Engineer: Two chains to work with. The target is a bacterial HEAT repeat domain-containing protein, possibly one domain of a longer chain.
Target: MFRTTSHDSALEKEEVLYRQLGSLDAEQVAVALLELSRGDVNLERAAATCLQYLNDEDRCVRQCAVNSLTVLARRGAPLDLRATIYTLQRISMNGDDLNGSIPDALVVLQGIHLSRERWVQPLQDDYA
The binder is a nanobody of 122 residues, numbered sequentially along the chain shown rather than by an antibody scheme.
Starting binder: QVQLVESGGGLVQAGGSLRLSCAASGSTSNIEFIGWYRQAPGKQRELVAVISSDGSTGYADSVEGRSTISSDNAKNTVYLQLSSLKPEDTAVYYCNAVKGEDPDGDSYSVYWGQGTQVTVSS

The predicted pose of the binder on its target:
């Protein structure tokens, strides 16, 4: 097993956050998501990870995942904006808007998406 | 803090035109986007048009070709010109702004106006 000092140190700092995401304490998971979104980390991996936490059973974790995705999108993380917007719309229609976090995130994500590309209406069978 | 005040709504006949205004005041530096949304009775609020700080614009399919979003930076005002109005355009129209709040660019705020009613009669 071989490591370079600078490369391994950067990986170790980022991996501490991913280990913290495995905590049973929802507050620690939520803090780790926010730290990941702000950190000097791989943005593609961070965005994919935050997408997974949109389905967490803890409401506060879901809220932090939404907020973290919005931070990452504004940082230019490679996100499928159409798919992400669709996912957030479905969550909002099926339940809780997470104290306004989903409406706010949709404003940001739709603004980025529409200013670059034409907005396309999602399929109606997925909306109630 | 940013305050947004919409004006220009009202009752108009089908085929007519309206110009909606969104006047921004307060701490208006670092606004990244200003957009117009609308919400018809029984429907979800939907994005109509957006203008970004670099002047890029975007339009929803439902109003493309019938609307123009523009800004007057000297007045801190964004306009939405709607033409060829249809009864389906009847809704409360909301202006919003997304503003960066952090020197590092990590945080933002979303501000909304109170809305202005547009009613299109046939």
């Amino acid at each position: 097993m071989f490591r370079t000092t600078s490369h391994d140190s950067a990986l170790e700092k980022e991996e501490v956050l991913y280990r913290q995401l495995g905590s049973l304490d929802a507050e620690q998971v939520a803090v780790a998501l926010l730290e990941l979104s702000r950190g000097d980390v791989n943005l593609e991996r961070a965005a994919a990870t935050c997408l997974q936490y949109l389905n967490d059973e803890d409401r506060c974790v879901r809220q932090c995942a939404v907020n973290s995705l919005t931070v990452l999108a504004r940082r230019g993380a490679p996100l499928d904006l159409r798919a992400t917007i669709y996912t957030l719309q479905r969550i909002s229609m099926n339940g809780d808007d997470l104290n306004g976090s989903i409406p706010d995130a949709l404003v940001v994500l739709q603004g980025i998406h529409l200013s670059r590309e034409r907005w396309v209406q999602p399929l109606q069978d997925d909306y109630a | 803090q940013v305050q947004l005040v919409e004006s220009g709504g009202g009752l108009v006949q089908a085929g007519g035109s309206l110009r909606l205004s969104c006047a921004a005041s307060g701490s208006t530096s670092n606004i990244e986007f200003i957009g117009w949304y609308r919400q018809a009775p029984g429907k979800q609020r939907e994005l109509v048009a957006v203008i970004s700080s670099d002047g890029s614009t975007g339009y929803a399919d439902s109003v493309e070709g019938r609307s123009t979003i523009s800004s007057d930076n000297a007045k801190n005002t964004v306009y939405l010109q709607l033409s060829s109005l249809k009864p389906e355009d009847t809704a409360v129209y909301y202006c919003n702004a997304v503003k960066g709040e952090d020197p590092d660019g990590d945080s933002y705020s979303v501000y909304w106006g109170q809305g202005t009613q547009v009613t299109v009669s046939s």
Where on the target does it sit?

Analyst: On a helical surface with two characters. Val107, Val108, Ile112, Leu114 and Trp119 offer greasy contact, with Gly111 and Ser115 among them. Around these stand many positive charges, Arg38, Arg74, Arg75, Arg116 and Arg118, with Asp104 as a negative exception. The starting binder reaches this site with all three CDRs and some framework residues. Nothing here has been measured in a laboratory: the structures and every effect on binding are computed predictions.

Engineer: The starting binder is the reference, then. Trial 1 is p.Tyr108Met, in CDR3. What does exchanging an aromatic side chain for a flexible, greasy one do?

Analyst: Predicted affinity falls, so Tyr108 stays. In the reference, binder Tyr108 lies against target Thr70, Arg74 and Val108. Met108 keeps Thr70 and Val108 and adds Asp104 and Ala105, but gives up Arg74. The backbone hydrogen bond to Arg74 also passes from binder Gly105 to Lys99. A likely reason is that methionine lacks the flat aromatic face that tyrosine can lay against an arginine.

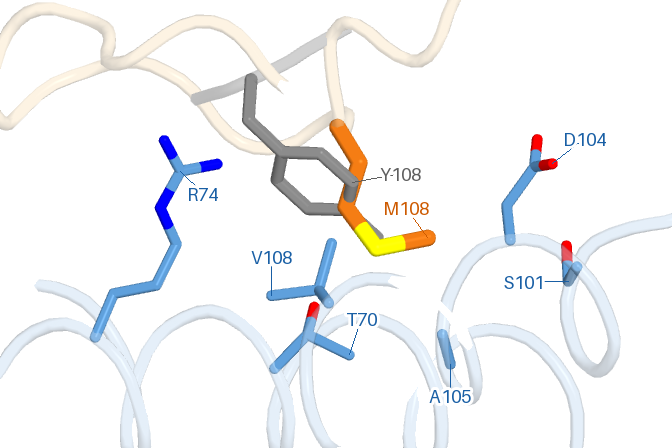
Close-up of p.Tyr108Met, with the old side chain in gray, the new one in orange and target residues, including Thr70, Arg74, Asp104 and Val108, in blue. In every panel, a dashed line is a polar contact in that particular model; the text goes by what most predictions agree on, which may be fewer bonds.

Engineer: Trial 2 moves to CDR2 with p.Gly58Ser, which adds a small polar side chain where there was none. How does it fare?

Analyst: It is expected to bind about as well as the reference, which is kept. Gly58 only just reaches target Leu114, whereas Ser58 makes firmer contact with it, and the modelled binder shifts slightly in its seat. Serine is small and polar, so its contact with a greasy leucine probably adds little.

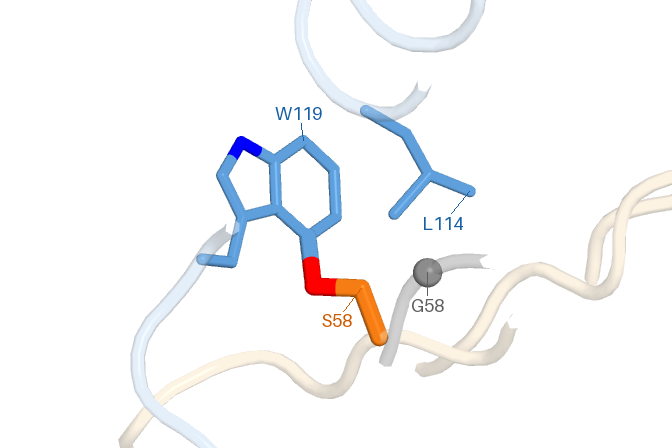
Close-up of p.Gly58Ser, with target residues Leu114 and Trp119.

Engineer: Trial 3 makes two replacements at once, p.Tyr59Arg + p.Tyr108Arg, one in CDR2 and one in CDR3. What do two new positive charges do?

Analyst: The modelled interaction gets weaker, and neither replacement is kept. Arg59 is as marginal as Tyr59 was, lying near target Leu114 and Arg118. Arg108 holds no lasting contact, so everything Tyr108 touched is lost. The pose moves, and two links to target Arg74 disappear: the salt bridge from binder Glu32 and the backbone hydrogen bond from Gly105. A new salt bridge between binder Glu64 and target Arg118 does not make up for this in the prediction. Adding positive charge beside an arginine-rich surface is a plausible cause, but the pair cannot be split from this trial alone.

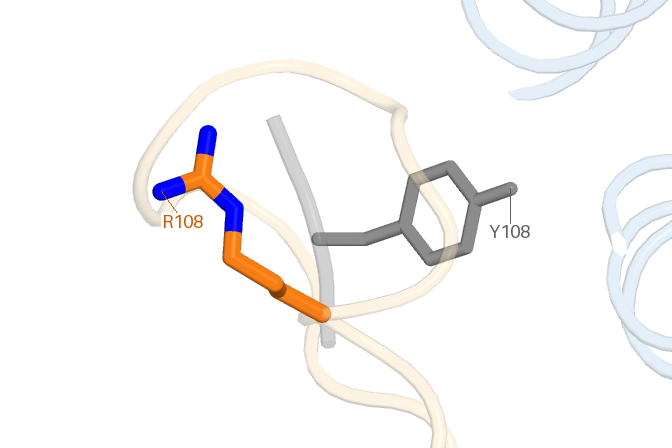
Close-up of p.Tyr108Arg from the double replacement, with the old binder laid onto the new pose and no target residue close enough to be drawn.

Engineer: Trial 4 returns to CDR3 with a single replacement, p.Tyr108Asn. What happens with a short, polar, uncharged side chain?

Analyst: This is also predicted to be a weaker binder, so Tyr108 remains. Asn108 has no steady contact with the target, in place of tyrosine's packing on Thr70, Arg74 and Val108. The pose shifts, and Lys99 again takes over from Gly105 in the backbone hydrogen bond to Arg74. Asparagine is probably too small and too polar to fill tyrosine's place. Since no charge is added here, losing Tyr108 appears costly in itself.

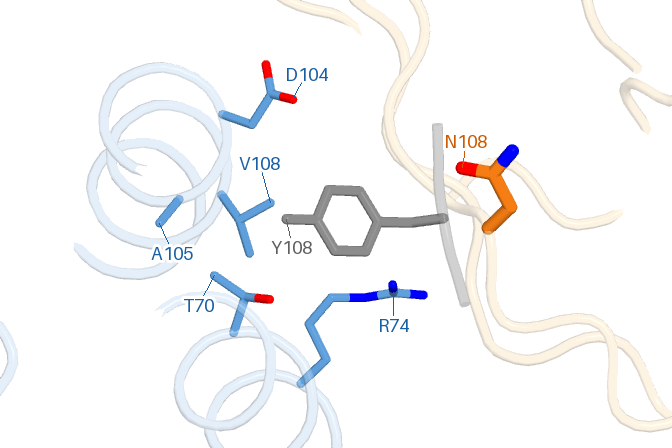
Close-up of p.Tyr108Asn, with target residues Thr70, Arg74, Asp104, Ala105 and Val108.

Engineer: Trial 5 is p.Asp106Tyr, nearby in CDR3. It removes a negative charge and adds a large aromatic ring. What is the effect?

Analyst: Predicted affinity rises, and Tyr106 is carried forward into a new reference. Asp106 sits loosely near target Arg38, Val71 and Arg74, without a salt bridge to either arginine. Tyr106 packs on Arg38 and Val71, its side chain hydrogen-bonds to the backbone of Arg38, and its own backbone hydrogen-bonds to Arg74. The gain probably comes from a much larger side chain covering surface that aspartate leaves mostly bare.

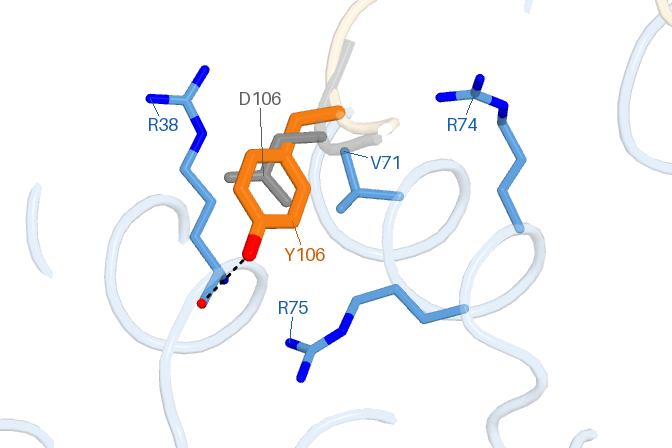
Close-up of p.Asp106Tyr, with target residues Arg38, Val71, Arg74 and Arg75.

Engineer: With Tyr106 in place, trial 6 is p.Ser107Glu, the next residue along. Does a negative charge among the arginines change anything?

Analyst: Hardly: the predicted affinity is about level, and Ser107 stays. Serine is only near target Arg74, while Glu107 forms a salt bridge with Arg38. That is a sensible pairing of charges, yet it brings no predicted benefit. One possible reason is that a salt bridge at an exposed surface gains little, because both charges must give up water to form it.

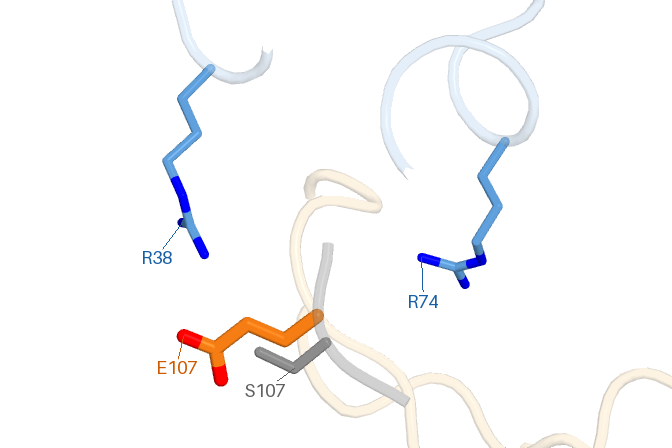
Close-up of p.Ser107Glu, with target residues Arg38 and Arg74.

Engineer: Trial 7 brings back p.Gly58Ser in CDR2, now with Tyr106 present. Is the answer different in this background?

Analyst: No, the design is again expected to bind about equally well, and Gly58 is retained. Ser58 settles on target Leu114, where glycine only grazes Leu114 and Arg118. The pose shifts and contacts are traded. Binder Asn96 now packs on Val107 and Trp112 hydrogen-bonds to Asp104, but Tyr37 loses its hydrogen bond to Gln110, and Tyr106 loses both its side-chain hydrogen bond and its packing on Arg38. These gains and losses may roughly cancel.

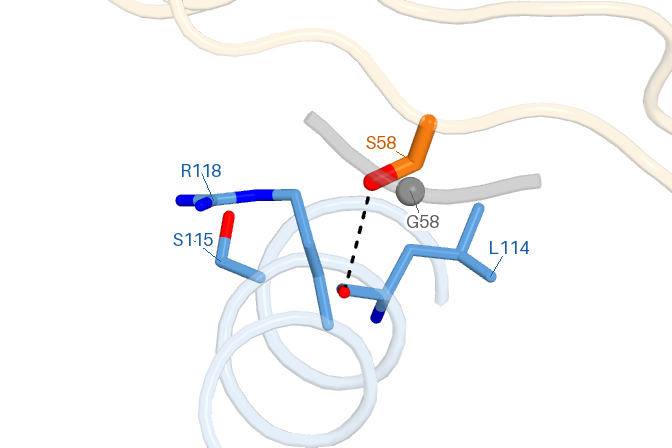
Close-up of p.Gly58Ser in the Tyr106 background, with target residues Leu114, Ser115 and Arg118.

Engineer: Trial 8 is p.Gly105Trp, in CDR3. That is the smallest residue giving way to the largest. What follows?

Analyst: No real change in predicted affinity, so Gly105 remains for now. The backbone hydrogen bond from position 105 to target Arg74 survives, and the Trp105 side chain also packs on that arginine. The position evidently tolerates bulk in the model, but the contacts don't show why the added packing earns nothing.

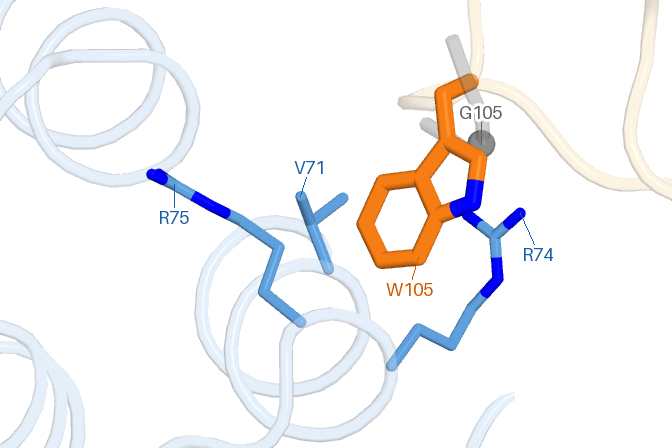
Close-up of p.Gly105Trp, with target residues Val71, Arg74 and Arg75.

Engineer: Trial 9 is p.Ser52Arg, in CDR2. Here a long, positively charged side chain replaces a short one. What is predicted?

Analyst: A stronger binder, and Arg52 joins Tyr106 in the reference. Ser52 lies just within reach of target Ser115, while Arg52 packs properly against it. Its charge is not an obvious advantage, since target Arg116 and Arg118 are also positive. The longer side chain's extra reach is the likelier source of the gain.

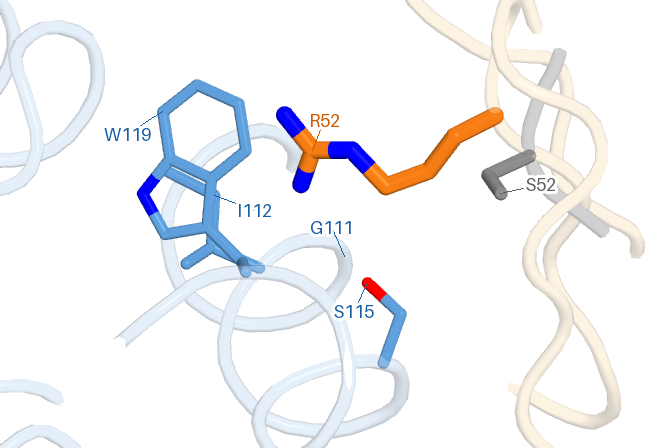
Close-up of p.Ser52Arg, with target residues Gly111, Ile112, Ser115 and Trp119.

Engineer: Trial 10 combines p.Phe33Met + p.Gly105Leu, in CDR1 and CDR3. How does the pair do?

Analyst: The modelled interaction gets stronger, and both replacements enter the reference. Phe33 packs on target Val108 and Gly111; Met33 keeps only Gly111. Leu105 packs on Arg38, and its backbone hydrogen bond goes to Arg38 instead of Arg74. Elsewhere, binder Val50 gains contact with Gly111, while Tyr37 loses its hydrogen bond to Gln110. More greasy contact from Leu105 and Val50 could account for the rise, but the two replacements arrive together, so neither can claim it.

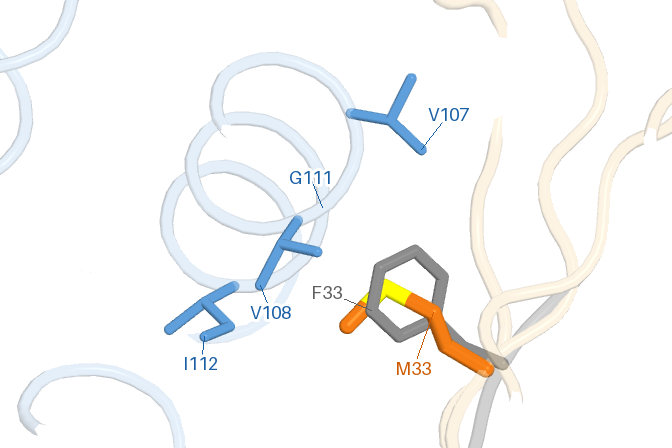
Close-up of p.Phe33Met from the double replacement, with target residues Val107, Val108, Gly111 and Ile112.

Engineer: Trial 11 returns to CDR2 with p.Gly58Phe, a large aromatic side chain this time. What does it do?

Analyst: Predicted affinity falls sharply, and Gly58 stays. Taken alone, Phe58 looks productive, packing on target Leu114 and Trp119 where glycine has only slight contact. But the whole pose shifts. Binder Val50 loses Gly111 and Leu114, and Leu47 loses Gln110. New contacts from Met33 and Tyr37 to Val107, and from Gln44 to Met93, don't compensate in the prediction. The ring is probably too bulky for this spot and pushes its neighbours out of place.

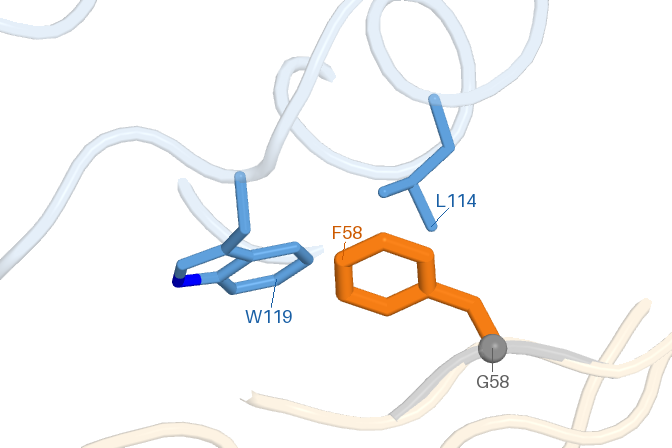
Close-up of p.Gly58Phe, with the old binder laid onto the new pose and target residues Leu114 and Trp119.

Engineer: Trial 12 is p.Tyr59Asn, next door in CDR2. What does losing that ring mean?

Analyst: Very little: predicted affinity stays about where it is, and Tyr59 is kept. Both tyrosine and asparagine only skim target Leu114 and Arg118. A side chain that contributes so little contact probably has little to lose.

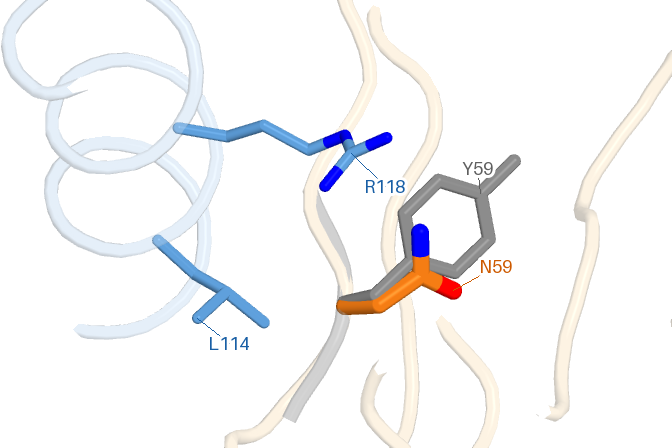
Close-up of p.Tyr59Asn, with target residues Leu114 and Arg118.

Engineer: Trial 13 is p.Thr57Glu, also in CDR2. Does a negative charge help near the target's arginines?

Analyst: Not noticeably. The design is expected to match the reference, which keeps Thr57. Glu57 stays on the fringe near target Ser115 and Arg118, just as threonine does, and no salt bridge to Arg118 appears. Opposite charge nearby seems to count for little without a firm contact.

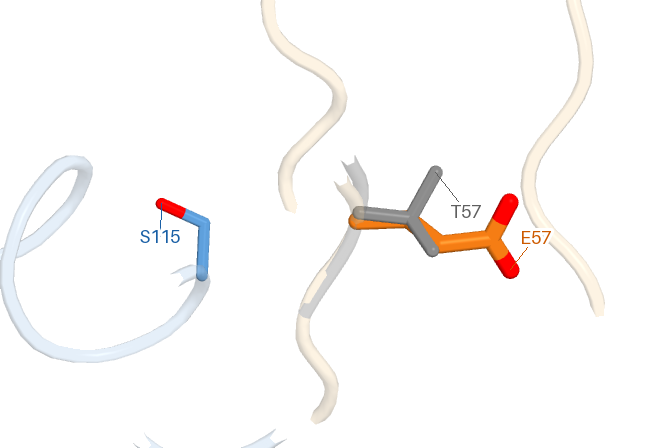
Close-up of p.Thr57Glu, with target residue Ser115.

Engineer: Trial 14 tries p.Thr57Trp at the same position. What does size do there instead of charge?

Analyst: Again the predicted affinity is essentially unchanged, and threonine stays. Trp57 does pack on target Arg118, and binder Arg52 no longer sits close to the like charge of Arg116. Both look favourable on paper, so the contacts leave the flat result unexplained.

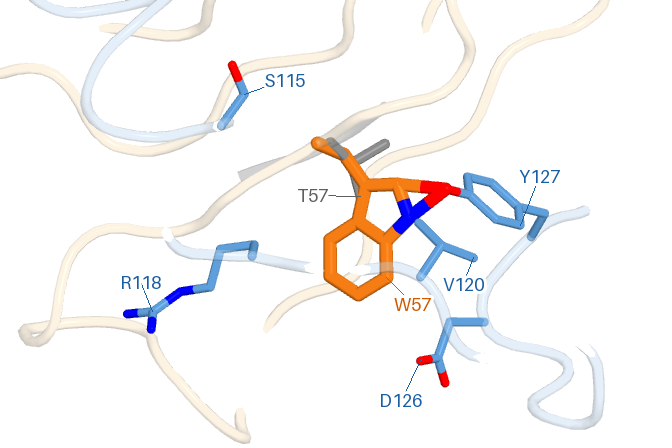
Close-up of p.Thr57Trp, with target residues including Ser115, Arg118 and Tyr127.

Engineer: Trial 15 goes back to a residue already replaced once, with p.Tyr106Leu in CDR3. Does this position need its ring?

Analyst: Apparently not, as predicted affinity holds about level; the reference keeps Tyr106. Leu106 packs on the same target residues, Arg38, Val71 and Arg75, and keeps the backbone hydrogen bond to Arg74. A salt bridge also appears between binder Asp61 and target Arg118. Greasy bulk seems to be enough here, with or without an aromatic ring.

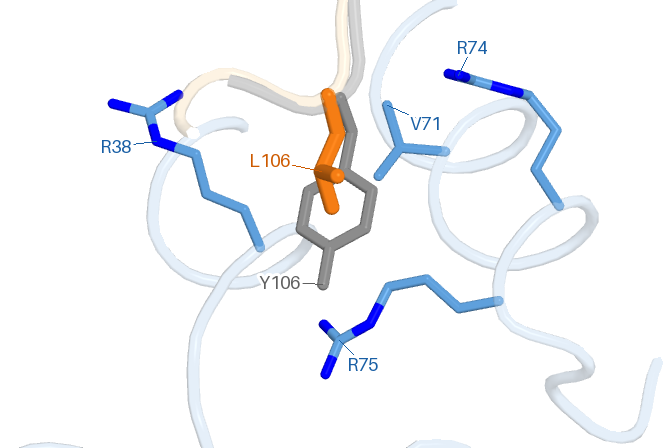
Close-up of p.Tyr106Leu, with target residues Arg38, Val71, Arg74 and Arg75.

Engineer: Trial 16 is p.Tyr106Phe, which keeps the ring and removes only the hydroxyl. What does that show?

Analyst: Once more the modelled interaction is about as strong as before, and Tyr106 stays. Phe106 retains the packing on target Arg38, Val71 and Arg75, along with the backbone hydrogen bond to Arg74. In this reference the tyrosine side chain no longer hydrogen-bonds to Arg38, so the hydroxyl probably has little left to contribute.

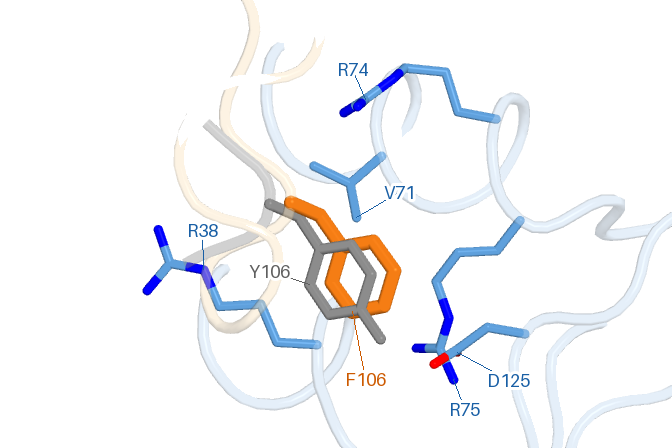
Close-up of p.Tyr106Phe, with target residues including Arg38, Val71, Arg74 and Arg75.

Engineer: Trial 17 is p.Met33Ile, in CDR1. How does a stiffer, branched side chain compare with methionine?

Analyst: The two are predicted to bind about equally, so Met33 is kept. Methionine packs on target Gly111, while Ile33 lies more loosely near Val108, Gly111 and Ile112. Both are greasy and similar in size, which may be why the exchange matters so little.

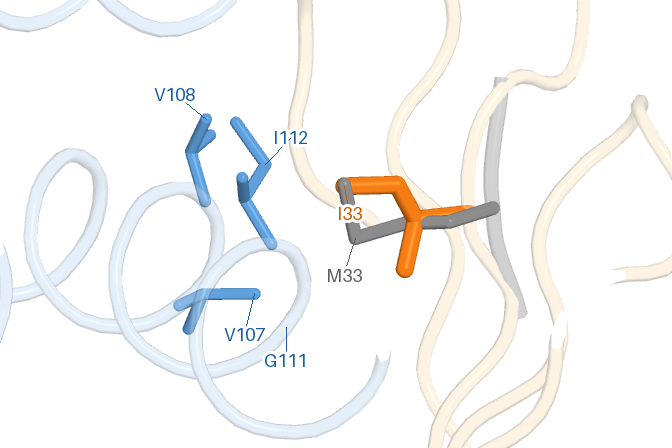
Close-up of p.Met33Ile, with target residues Val107, Val108, Gly111 and Ile112.

Engineer: Trial 18 is p.Met33Leu at the same position. What does leucine do?

Analyst: It too leaves predicted affinity about the same, and Met33 remains. Leu33 keeps the packing on target Gly111, and binder Tyr37 regains its hydrogen bond to Gln110. That bond brings no visible benefit, and the similar greasy character of the two side chains fits the level result.

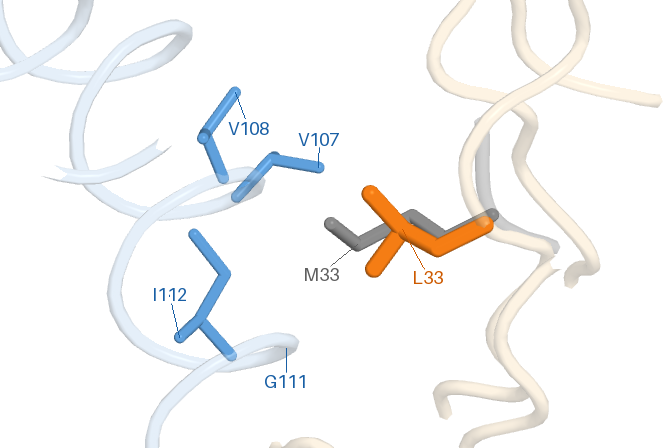
Close-up of p.Met33Leu, with target residues Val107, Val108, Gly111 and Ile112.

Engineer: Which design is the overall best, and how far has it come?

Analyst: It is the reference from trial 10, carrying p.Phe33Met + p.Ser52Arg + p.Gly105Leu + p.Asp106Tyr. It is predicted to be a much stronger binder than the starting design, and its interface is modelled with confidence.
Best binder: QVQLVESGGGLVQAGGSLRLSCAASGSTSNIEMIGWYRQAPGKQRELVAVIRSDGSTGYADSVEGRSTISSDNAKNTVYLQLSSLKPEDTAVYYCNAVKGEDPDLYSYSVYWGQGTQVTVSS

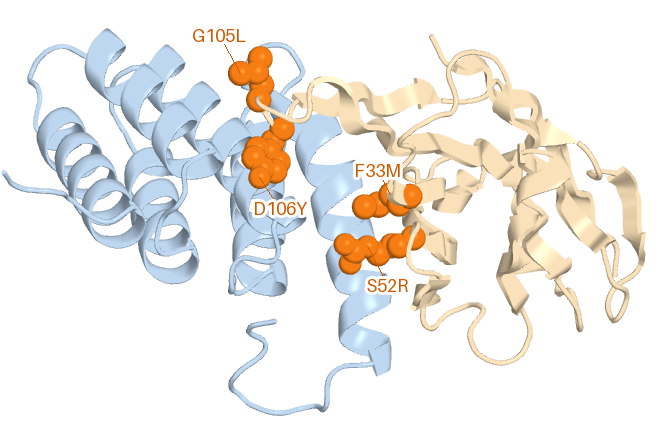
The whole complex of the best design, with the target in pale blue, the binder in pale orange and the side chains that differ from the start as orange spheres.

Engineer: What does this target want from a binder?

Analyst: The predictions favor an aromatic side chain at position 108, where tyrosine covers target Thr70, Arg74 and Val108. Methionine and asparagine there are each predicted to weaken binding, and arginine does so alongside a second replacement. Position 106 wants greasy bulk over Arg38, Val71 and Arg75: tyrosine improves on aspartate, and leucine or phenylalanine serve about equally well.

In CDR2, a long side chain at position 52 is favored for its packing on Ser115, though only arginine is tried. Position 58 should stay small. Serine is tolerated, but phenylalanine is predicted to disturb Val50 and Leu47, which rest on the greasy patch around Leu114.

Position 33 accepts methionine, leucine or isoleucine. Leucine at 105 comes with a gain, but only together with Met33, so its own share remains open; tryptophan there, in an earlier reference, changes nothing.

Glu32 pairs with Arg74 in the best design and is worth keeping on charge grounds, though it is never replaced. Elsewhere, adding a negative charge near the arginines is no sure route to improvement: glutamate at 57 or 107 leaves predictions level, even when it forms a salt bridge. Positions 57 and 59 look like poor places to seek large gains. The main things to avoid are losing the ring at 108 and forcing bulk into 58. A new contact is worth having only if the rest of the interface keeps its place.